# Remodelling a nanobody against a putative lactate operon regulator

The target is a putative L-lactate dehydrogenase operon regulatory protein from Sphaerochaeta, possibly a single domain of it. The binding site is helical and mixes acidic residues (D204, E230, D237, E241, E244) and arginines (R203, R226, R238) with aromatic and small nonpolar side chains.

Target sequence: MSILIPWGECVTAVQPMRVVKSQKVSAQVYEQLLAQIRNNTWPAGAKLPSENELRLQMGVSRISIREAMQKLTALGIVETRQGEGSFVKKVTSDSYRDMLFPMFMINKNSLQEILEYRLVMEVGIARIAAMKVTPAELAEMEAIVQRMENTDADVHSFAADDTLFHMAVAKATKNTMLINVCLFVQDLLSQSMESIVEHLGMRDGRYYHRLILEEMKKGNGEGAARAMHEHVAVTVDRVAELSEL

Starting nanobody: QVQLVESGGGLVQAGDSLRLACAASGISISKYVMGWFRQAPGKEREYIARIFSATGIAYYADSVKGRYTISRDNAKNTAYLQMNSLKPEDTANYYCAALRRAVPAPEFADADYWGQGTQVTVSS

Predicted starting complex, target first:
């Protein structure tokens, strides 16, 4: 028996499938197929059983199987290769972005809601990052902060460096979930970041980015968290006051 | 005419608690970051705490964190500083300050309005 299932190798489901009941049949098929992927019975790169094999195993129509497979494909969990079958996709940071970003573009979130979300997430990110950051990562952050401290920086460059700094902090956590969520939120915020910098100026950002970096150099998780909290909270409060005008 | 008037100072013993109040007139504190500073004789004015206007989030200097609590009552147009576990080192004149916008602590030292101060003396 192979210890590993090579990418592209066909795997028949090993867990029993059951006869579907009163809820929509394709939804029940979807749930069972997803369970096999979630349980790693079908690991990343594995070839799923054919639609005909699934039809026979599950006792359902080909249409129900196809609908479930189309949903998995649309969600980026599975890819179908014409003439070769269907395969479990490897989940990457781009996968998170591709799946979530369209939904947030349709469901407009207020700038205030995005900033409040950042206030919770980035504080914890800074705490963890300060305890895990490497000298090479600190050098990268130092370069970003020095560019932001340059009095010749324009609004566009400052906004871009703000994004790069917050991403560098997230990357220092070495936590793929935190990194991917931070990337997504930064993409949402980027549409407003130049406007934020135009209205609020660069002075507060320069102060807090330097303060956060200095706490990270000390390995001071609580200090980095406090500095990040103040950084985001000043922005939240200032944006809230602008909305009242 | 904007005025900030501090009250609640006095002489207490180490370990006691004290609540300072800062009553404002001429402004609505709901639109201001409110804060407290202190100044011991011969020393520079020291930032203590501030509370943001829109969010109500509060921040504290390391020297008082965990012992002091800043709060506001917008209906009474008054800010408060609850001081617990007082030490002789806390002896100072305490000043209330108001600034129109949220800022980093160093910039709050240039607040728009200041009170006249109230003396707190903590004996051993």
């Amino acid at each position: 028996m192979s210890i590993l299932i090579p990418w592209g190798e066909c795997v028949t489901a090993v867990q029993p499938m059951r006869v579907v009941k009163s809820q929509k049949v394709s939804a029940q098929v979807y749930e069972q197929l997803l369970a096999q992927i979630r349980n790693n019975t079908w690991p990343a790169g594995a070839k799923l059983p054919s639609e005909n094999e699934l039809r026979l195993q599950m006792g359902v129509s080909r249409i129900s199987i196809r609908e479930a497979m189309q949903k998995l494909t649309a969600l980026g969990i599975v890819e179908t290769r014409q003439g070769e079958g269907s395969f479990v996709k490897k989940v990457t940071s781009d996968s998170y972005r591709d799946m979530l970003f369209p939904m947030f573009m349709i469901n407009k979130n207020s700038l205030q809601e995005i900033l409040e979300y950042r206030l919770v997430m980035e504080v914890g990110i800074a705490r963890i990052a300060a305890m895990k950051v490497t000298p090479a990562e600190l050098a990268e952050m130092e370069a970003i902060v020095q560019r932001m401290e340059n009095t010749d920086a324009d609004v566009h460059s400052f906004a871009a460096d703000d994004t790069l700094f917050h991403m560098a902090v997230a990357k220092a956590t070495k936590n793929t979930m935190l990194i991917n969520v931070c990337l997504f939120v930064q993409d949402l915020l980027s549409q407003s970041m130049e406007s934020i910098v135009e209205h609020l100026g660069m002075r507060d950002g320069r102060y807090y980015h330097r303060l956060i970096l200095e706490e990270m150099k000390k390995g001071n998780g609580e200090g980095a968290a406090r500095a990040m909290h103040e950084h985001v909270a000043v922005t939240v409060d200032r944006v809230a006051e602008l909305s009242e005008l | 005419q904007v005025q900030l008037v501090e009250s609640g100072g006095g002489l207490v013993q180490a370990g006691d608690s004290l609540r300072l109040a800062c009553a404002a007139s001429g402004i609505s504190i709901s639109k201001y970051v409110m804060g407290w500073f202190r100044q011991a004789p011969g020393k520079e004015r020291e930032y203590i705490a501030r509370i943001f206007s829109a969010t109500g989030i509060a921040y504290y200097a390391d020297s008082v964190k965990g012992r002091y609590t800043i709060s506001r009552d917008n209906a009474k147009n008054t800010a408060y500083l609850q001081m617990n576990s007082l030490k002789p080192e806390d002896t100072a004149n305490y000043y209330c300050a108001a600034l129109r916008r949220a800022v980093p602590a160093p910039e709050f030292a240039d607040a728009d309005y200041w009170g006249q101060g109230t003396q707190v003396t903590v004996s051993s």

All structures and effects on binding are computed, reflecting how a structure prediction model rates the interface, and none is measured. Numbering runs sequentially along each chain, without an antibody scheme; residues numbered above 124 always belong to the target. Each mutant is built on and compared with the current lead, initially the starting nanobody.

## R101S/A102W

In the nanobody's CDR3, R101 forms a salt bridge with target D204 and lies near R203 and R238, while A102 rests against V234 and D237. Predicted affinity falls, and no reliable binding pose emerges. Serine cannot supply the salt bridge, and tryptophan may be too large for alanine's space.

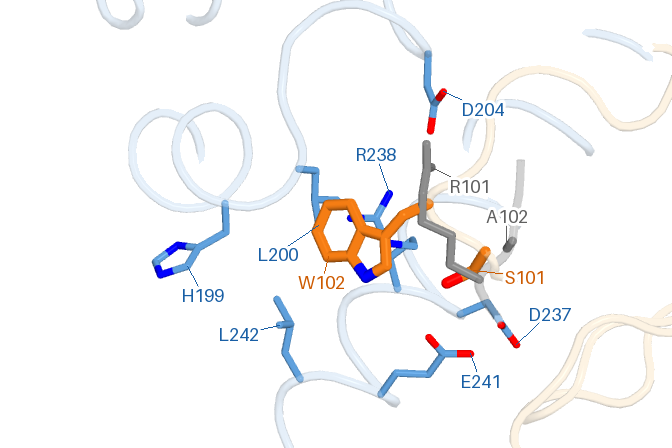
R101S and A102W, overlaid on the earlier pose near target D204, D237 and R238, with old side chains gray, new ones orange and target residues blue. These views use one predicted model apiece and draw its polar contacts as dashes; the text goes by what most predictions agree on, which may be fewer bonds.

## S53R/A54R/A105P

In CDR2, S53 hydrogen-bonds to target D237 and E241, and A54 makes a backbone hydrogen bond to D237. CDR3's A105 has no steady contact. The mutant underperforms in silico and cannot be placed with confidence. Arginines should suit this acidic patch, so charge alone does not explain the result.

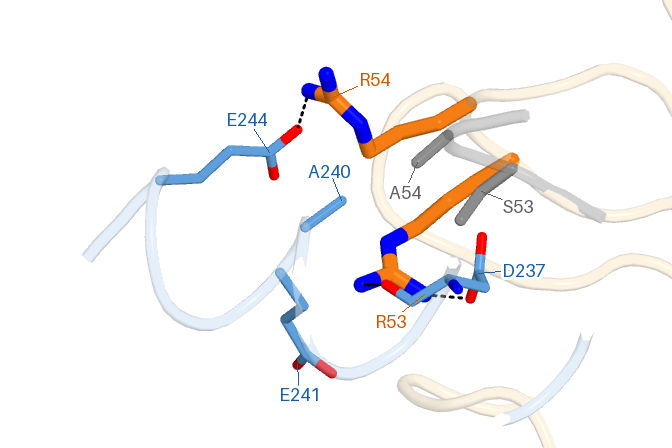
S53R and A54R beside target D237, A240, E241 and E244.

## R101K/P104L

R101 pairs with target D204, and CDR3's P104 lies against D204, Y207 and Y208. The modelled interaction gets weaker, with no dependable pose. Lysine preserves the charge, which suggests a need for arginine's shape, proline's rigidity or both.

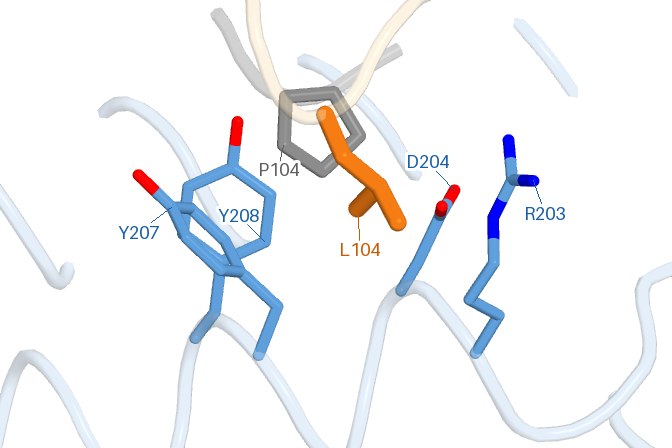
P104L near target R203, D204, Y207 and Y208.

## S53T/P104Y

These substitutions enlarge the serine bonded to target D237 and E241 and the proline beside Y207 and Y208. The mutant is predicted to bind more weakly, and its placement is uncertain. Threonine retains a hydroxyl, whereas tyrosine adds bulk and frees the backbone, making it the likelier, though unproven, cause.

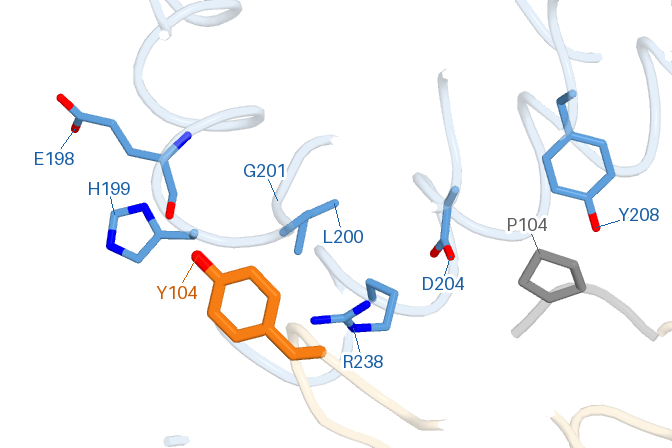
P104Y overlaid on the earlier pose, near target D204, Y208 and R238.

## R101E/E107D

This pair reverses the charge facing target D204 and shortens CDR3's E107, which touches R203 and sits near D204. Predicted affinity drops, leaving no trustworthy pose. A glutamate at 101 could repel D204, although its effect is not isolated.

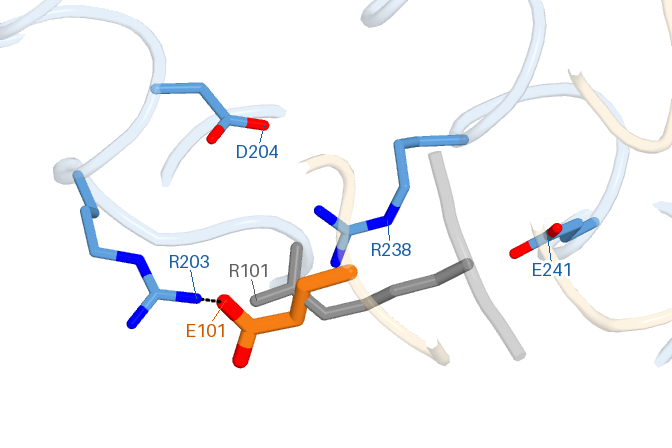
R101E among target R203, D204, R238 and E241.

## S53E/T55N/P104S

S53 and T55 both hydrogen-bond to target D237, T55 also touches V236, and P104 meets the two tyrosines. In silico, the mutant underperforms and finds no convincing orientation. An acid facing acids, the loss of threonine's methyl group and a looser CDR3 could each contribute.

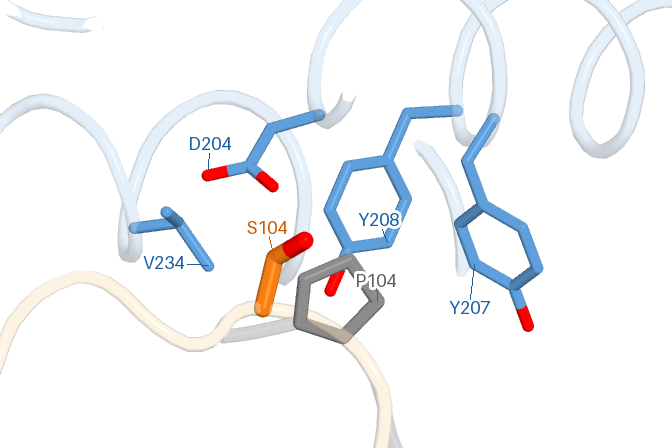
P104S overlaid on the earlier pose, with target D204, Y207, Y208 and V234.

## Y59H/P104L

CDR2's Y59 hydrogen-bonds to target H229, including its backbone, and packs against H229, E230 and A233. P104 lies against Y207 and Y208. Weaker binding is predicted, without a secure pose. P104L has now appeared in two weakened mutants, so histidine need not be responsible.

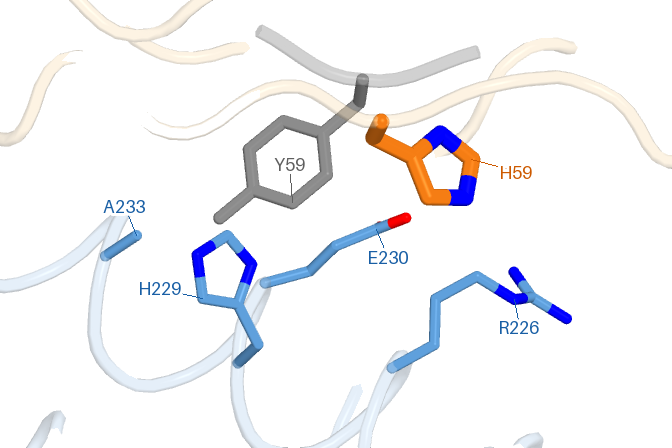
Y59H near target R226, H229, E230 and A233.

## S53R/I57T

S53 bonds to target D237 and E241, while CDR2's I57 leans on H229. The modelled interaction weakens, and the pose is unresolved. Threonine offers less nonpolar surface than isoleucine, but the two substitutions cannot be judged separately.

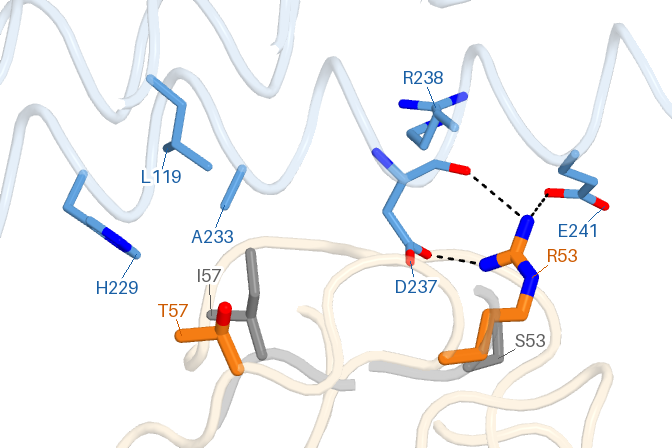
S53R and I57T with target H229, A233, D237 and E241.

## S53N/A54K

Both positions face target D237, and S53 also reaches E241. Predicted affinity stays about the same, so the starting nanobody remains the current lead. N53 only grazes D237 and E241. K54 keeps the backbone hydrogen bond, packs along D237, A240, E241 and E244, and forms a salt bridge with E244. That gain plausibly offsets serine's lost hydrogen bonds.

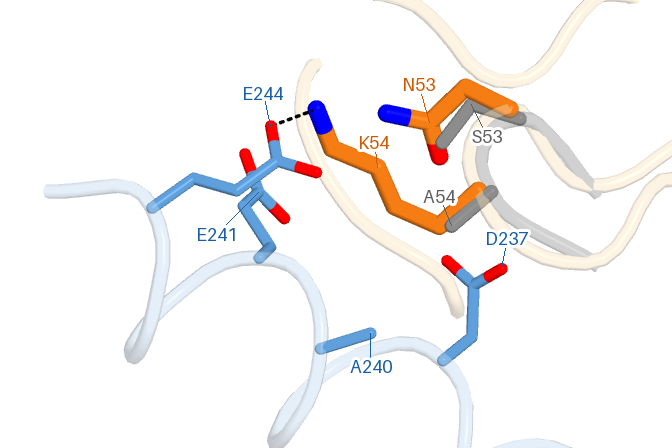
S53N and A54K beside target D237, A240, E241 and E244.

## F52L/S53R/T55S

CDR2's F52 covers target A233, V234 and D237, and S53 and T55 both bond to D237. This mutant is predicted to bind more weakly, with no credible pose. Trimming two packing side chains together may leave the loop poorly seated.

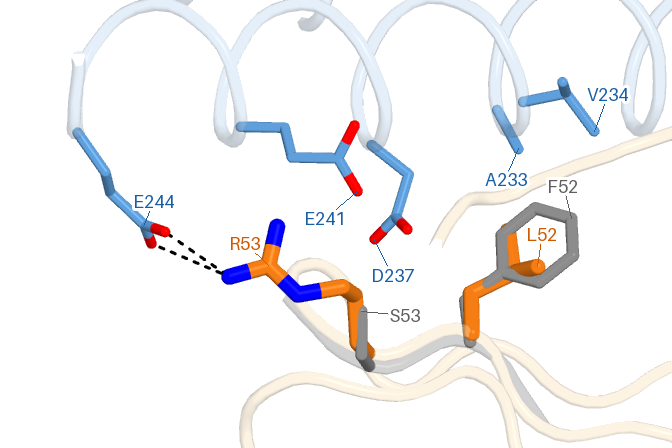
F52L and S53R near target A233, V234, D237, E241 and E244.

## F52I/A54I

Isoleucines replace the ring over target A233 and V234 and the alanine whose backbone bonds to D237. Predicted affinity declines, and the model settles on no pose. Since position 54 accepted lysine, size alone is an unlikely cause; branching close to the backbone may suit this loop poorly.

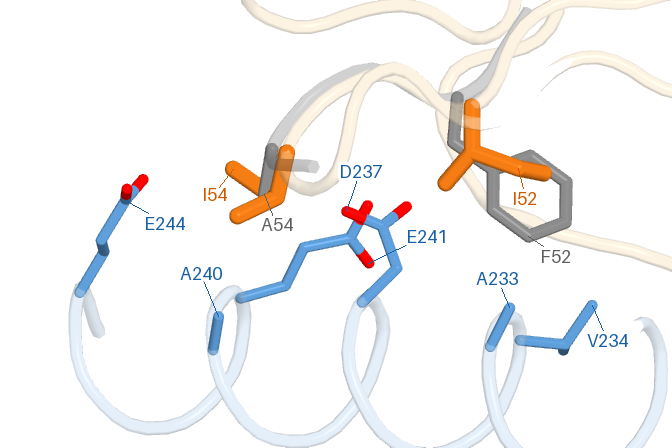
F52I and A54I along target A233, V234, D237, A240, E241 and E244.

## Y59W/P104I

Y59 bonds to target H229, and P104 packs against D204, Y207 and Y208. The mutant underperforms in silico, its orientation undetermined. Tryptophan may crowd the helix, but every replacement of P104 has accompanied weaker predicted binding, pointing to the proline.

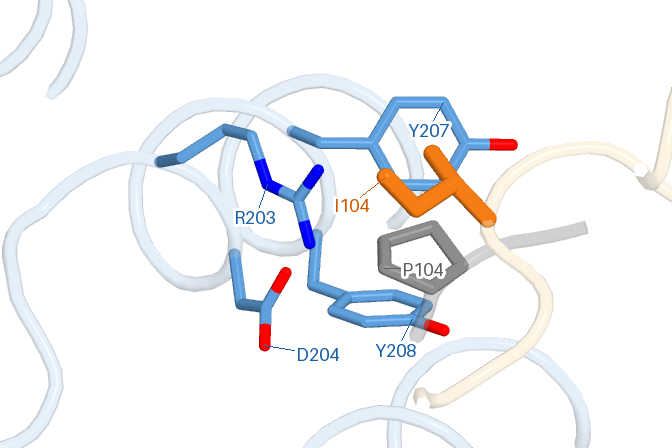
P104I beside target R203, D204, Y207 and Y208.

## Y59L/R100H

Y59 contacts target H229, E230 and A233, whereas CDR3's R100 merely brushes E241. The mutant is predicted to bind far more tightly and becomes the current lead.

L59 packs on E230 without tyrosine's hydrogen bonds, and H100 remains at the margin of E241. Elsewhere, nanobody I57 gains contact with A233, and R101 no longer sits near the like-charged R203. The smaller leucine may let CDR2 settle against the helix, while histidine may alter CDR3's position. Neither substitution can be credited alone.

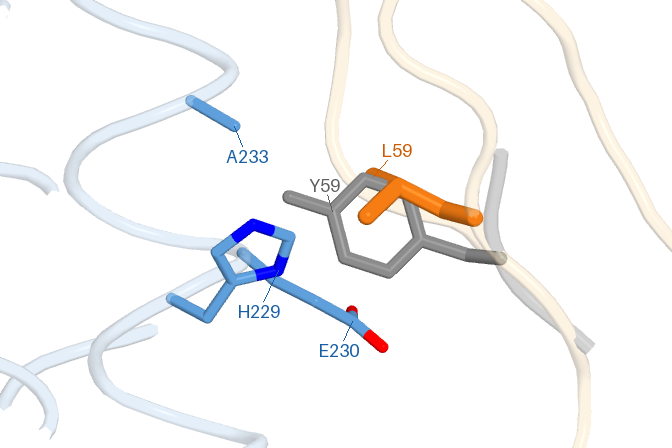
Y59L beside target H229, E230 and A233.

## F52L/S53R

In the current lead, F52 packs on target A233, V234 and D237, while S53 now scarcely reaches D237 and E241. Predicted affinity rises, and both substitutions are carried forward.

L52 retains contact with A233 and D237. R53 makes a backbone hydrogen bond to D237 and salt bridges with E241 and E244, a likely source of the gain. The same pair underperformed in silico alongside T55S in the starting nanobody, so its value seems to depend on keeping T55, on Y59L/R100H, or on both.

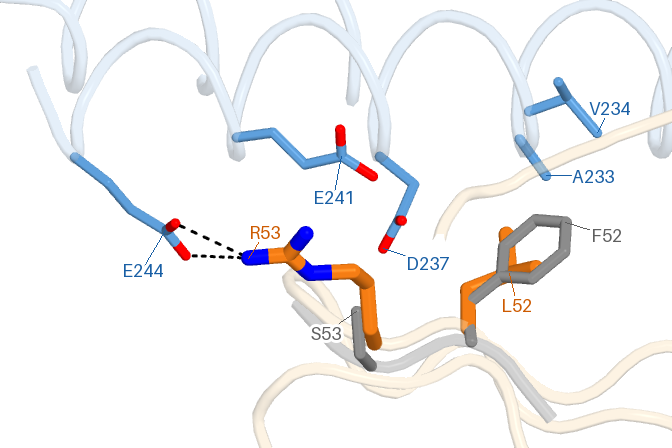
F52L and S53R with target A233, V234, D237, E241 and E244.

## A54S/L99K/E107D

A54 makes a backbone hydrogen bond to target D237 and touches A240. CDR3's L99 has no consistent contact, and E107 now forms a salt bridge with R203, close to D204. The modelled interaction gets stronger, and this mutant becomes the current lead.

S54 keeps alanine's contacts and adds a hydrogen bond to E244. D107 preserves the salt bridge, and K99 makes no steady contact. The added hydrogen bond is the most visible explanation, although it is not tested alone.

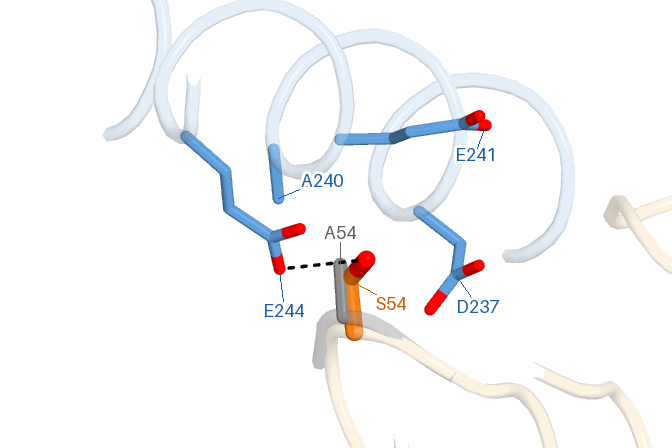
A54S near target D237, A240, E241 and E244.

## What this target wants from a binder

The best design carries F52L, S53R, A54S, Y59L, L99K, R100H and E107D. It has a confidently modelled interface and is predicted to bind far more tightly than the starting nanobody.

Final nanobody: QVQLVESGGGLVQAGDSLRLACAASGISISKYVMGWFRQAPGKEREYIARILRSTGIALYADSVKGRYTISRDNAKNTAYLQMNSLKPEDTANYYCAAKHRAVPAPDFADADYWGQGTQVTVSS

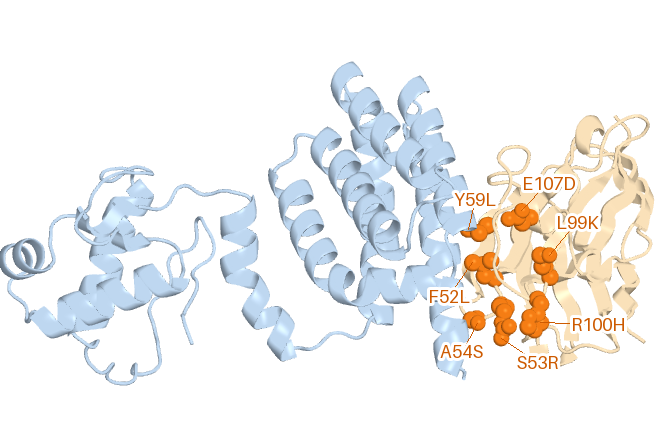
The final complex, with the target pale blue, the nanobody pale orange and side chains that differ from the start as orange spheres.

The predictions favor a CDR2 that matches the target's acids with positive charges and hydrogen-bond donors. Nanobody R50 pairs with E230 and bonds to Y208, R53 bridges E241 and E244, and the hydroxyls of S54 and T55 reach E244 and D237. Medium-sized aliphatic side chains supply the packing, with L52 and I57 on A233 and L59 on E230.

In CDR3, the predictions favor retaining R101, a small A102 against target V234, and prolines at 104 and 106 against the tyrosine patch. Acidic nanobody residues meet the target's arginines: D107 pairs with R203, and framework D62 with R226.

Substitutions to avoid include replacing P104 or R101, adding bulk at 102, placing an acid at 53 and changing T55 or I57. Each appears only in combinations with weaker predicted binding, so these cautions are provisional: as F52L/S53R shows, the same substitutions can fare differently when their neighbors change.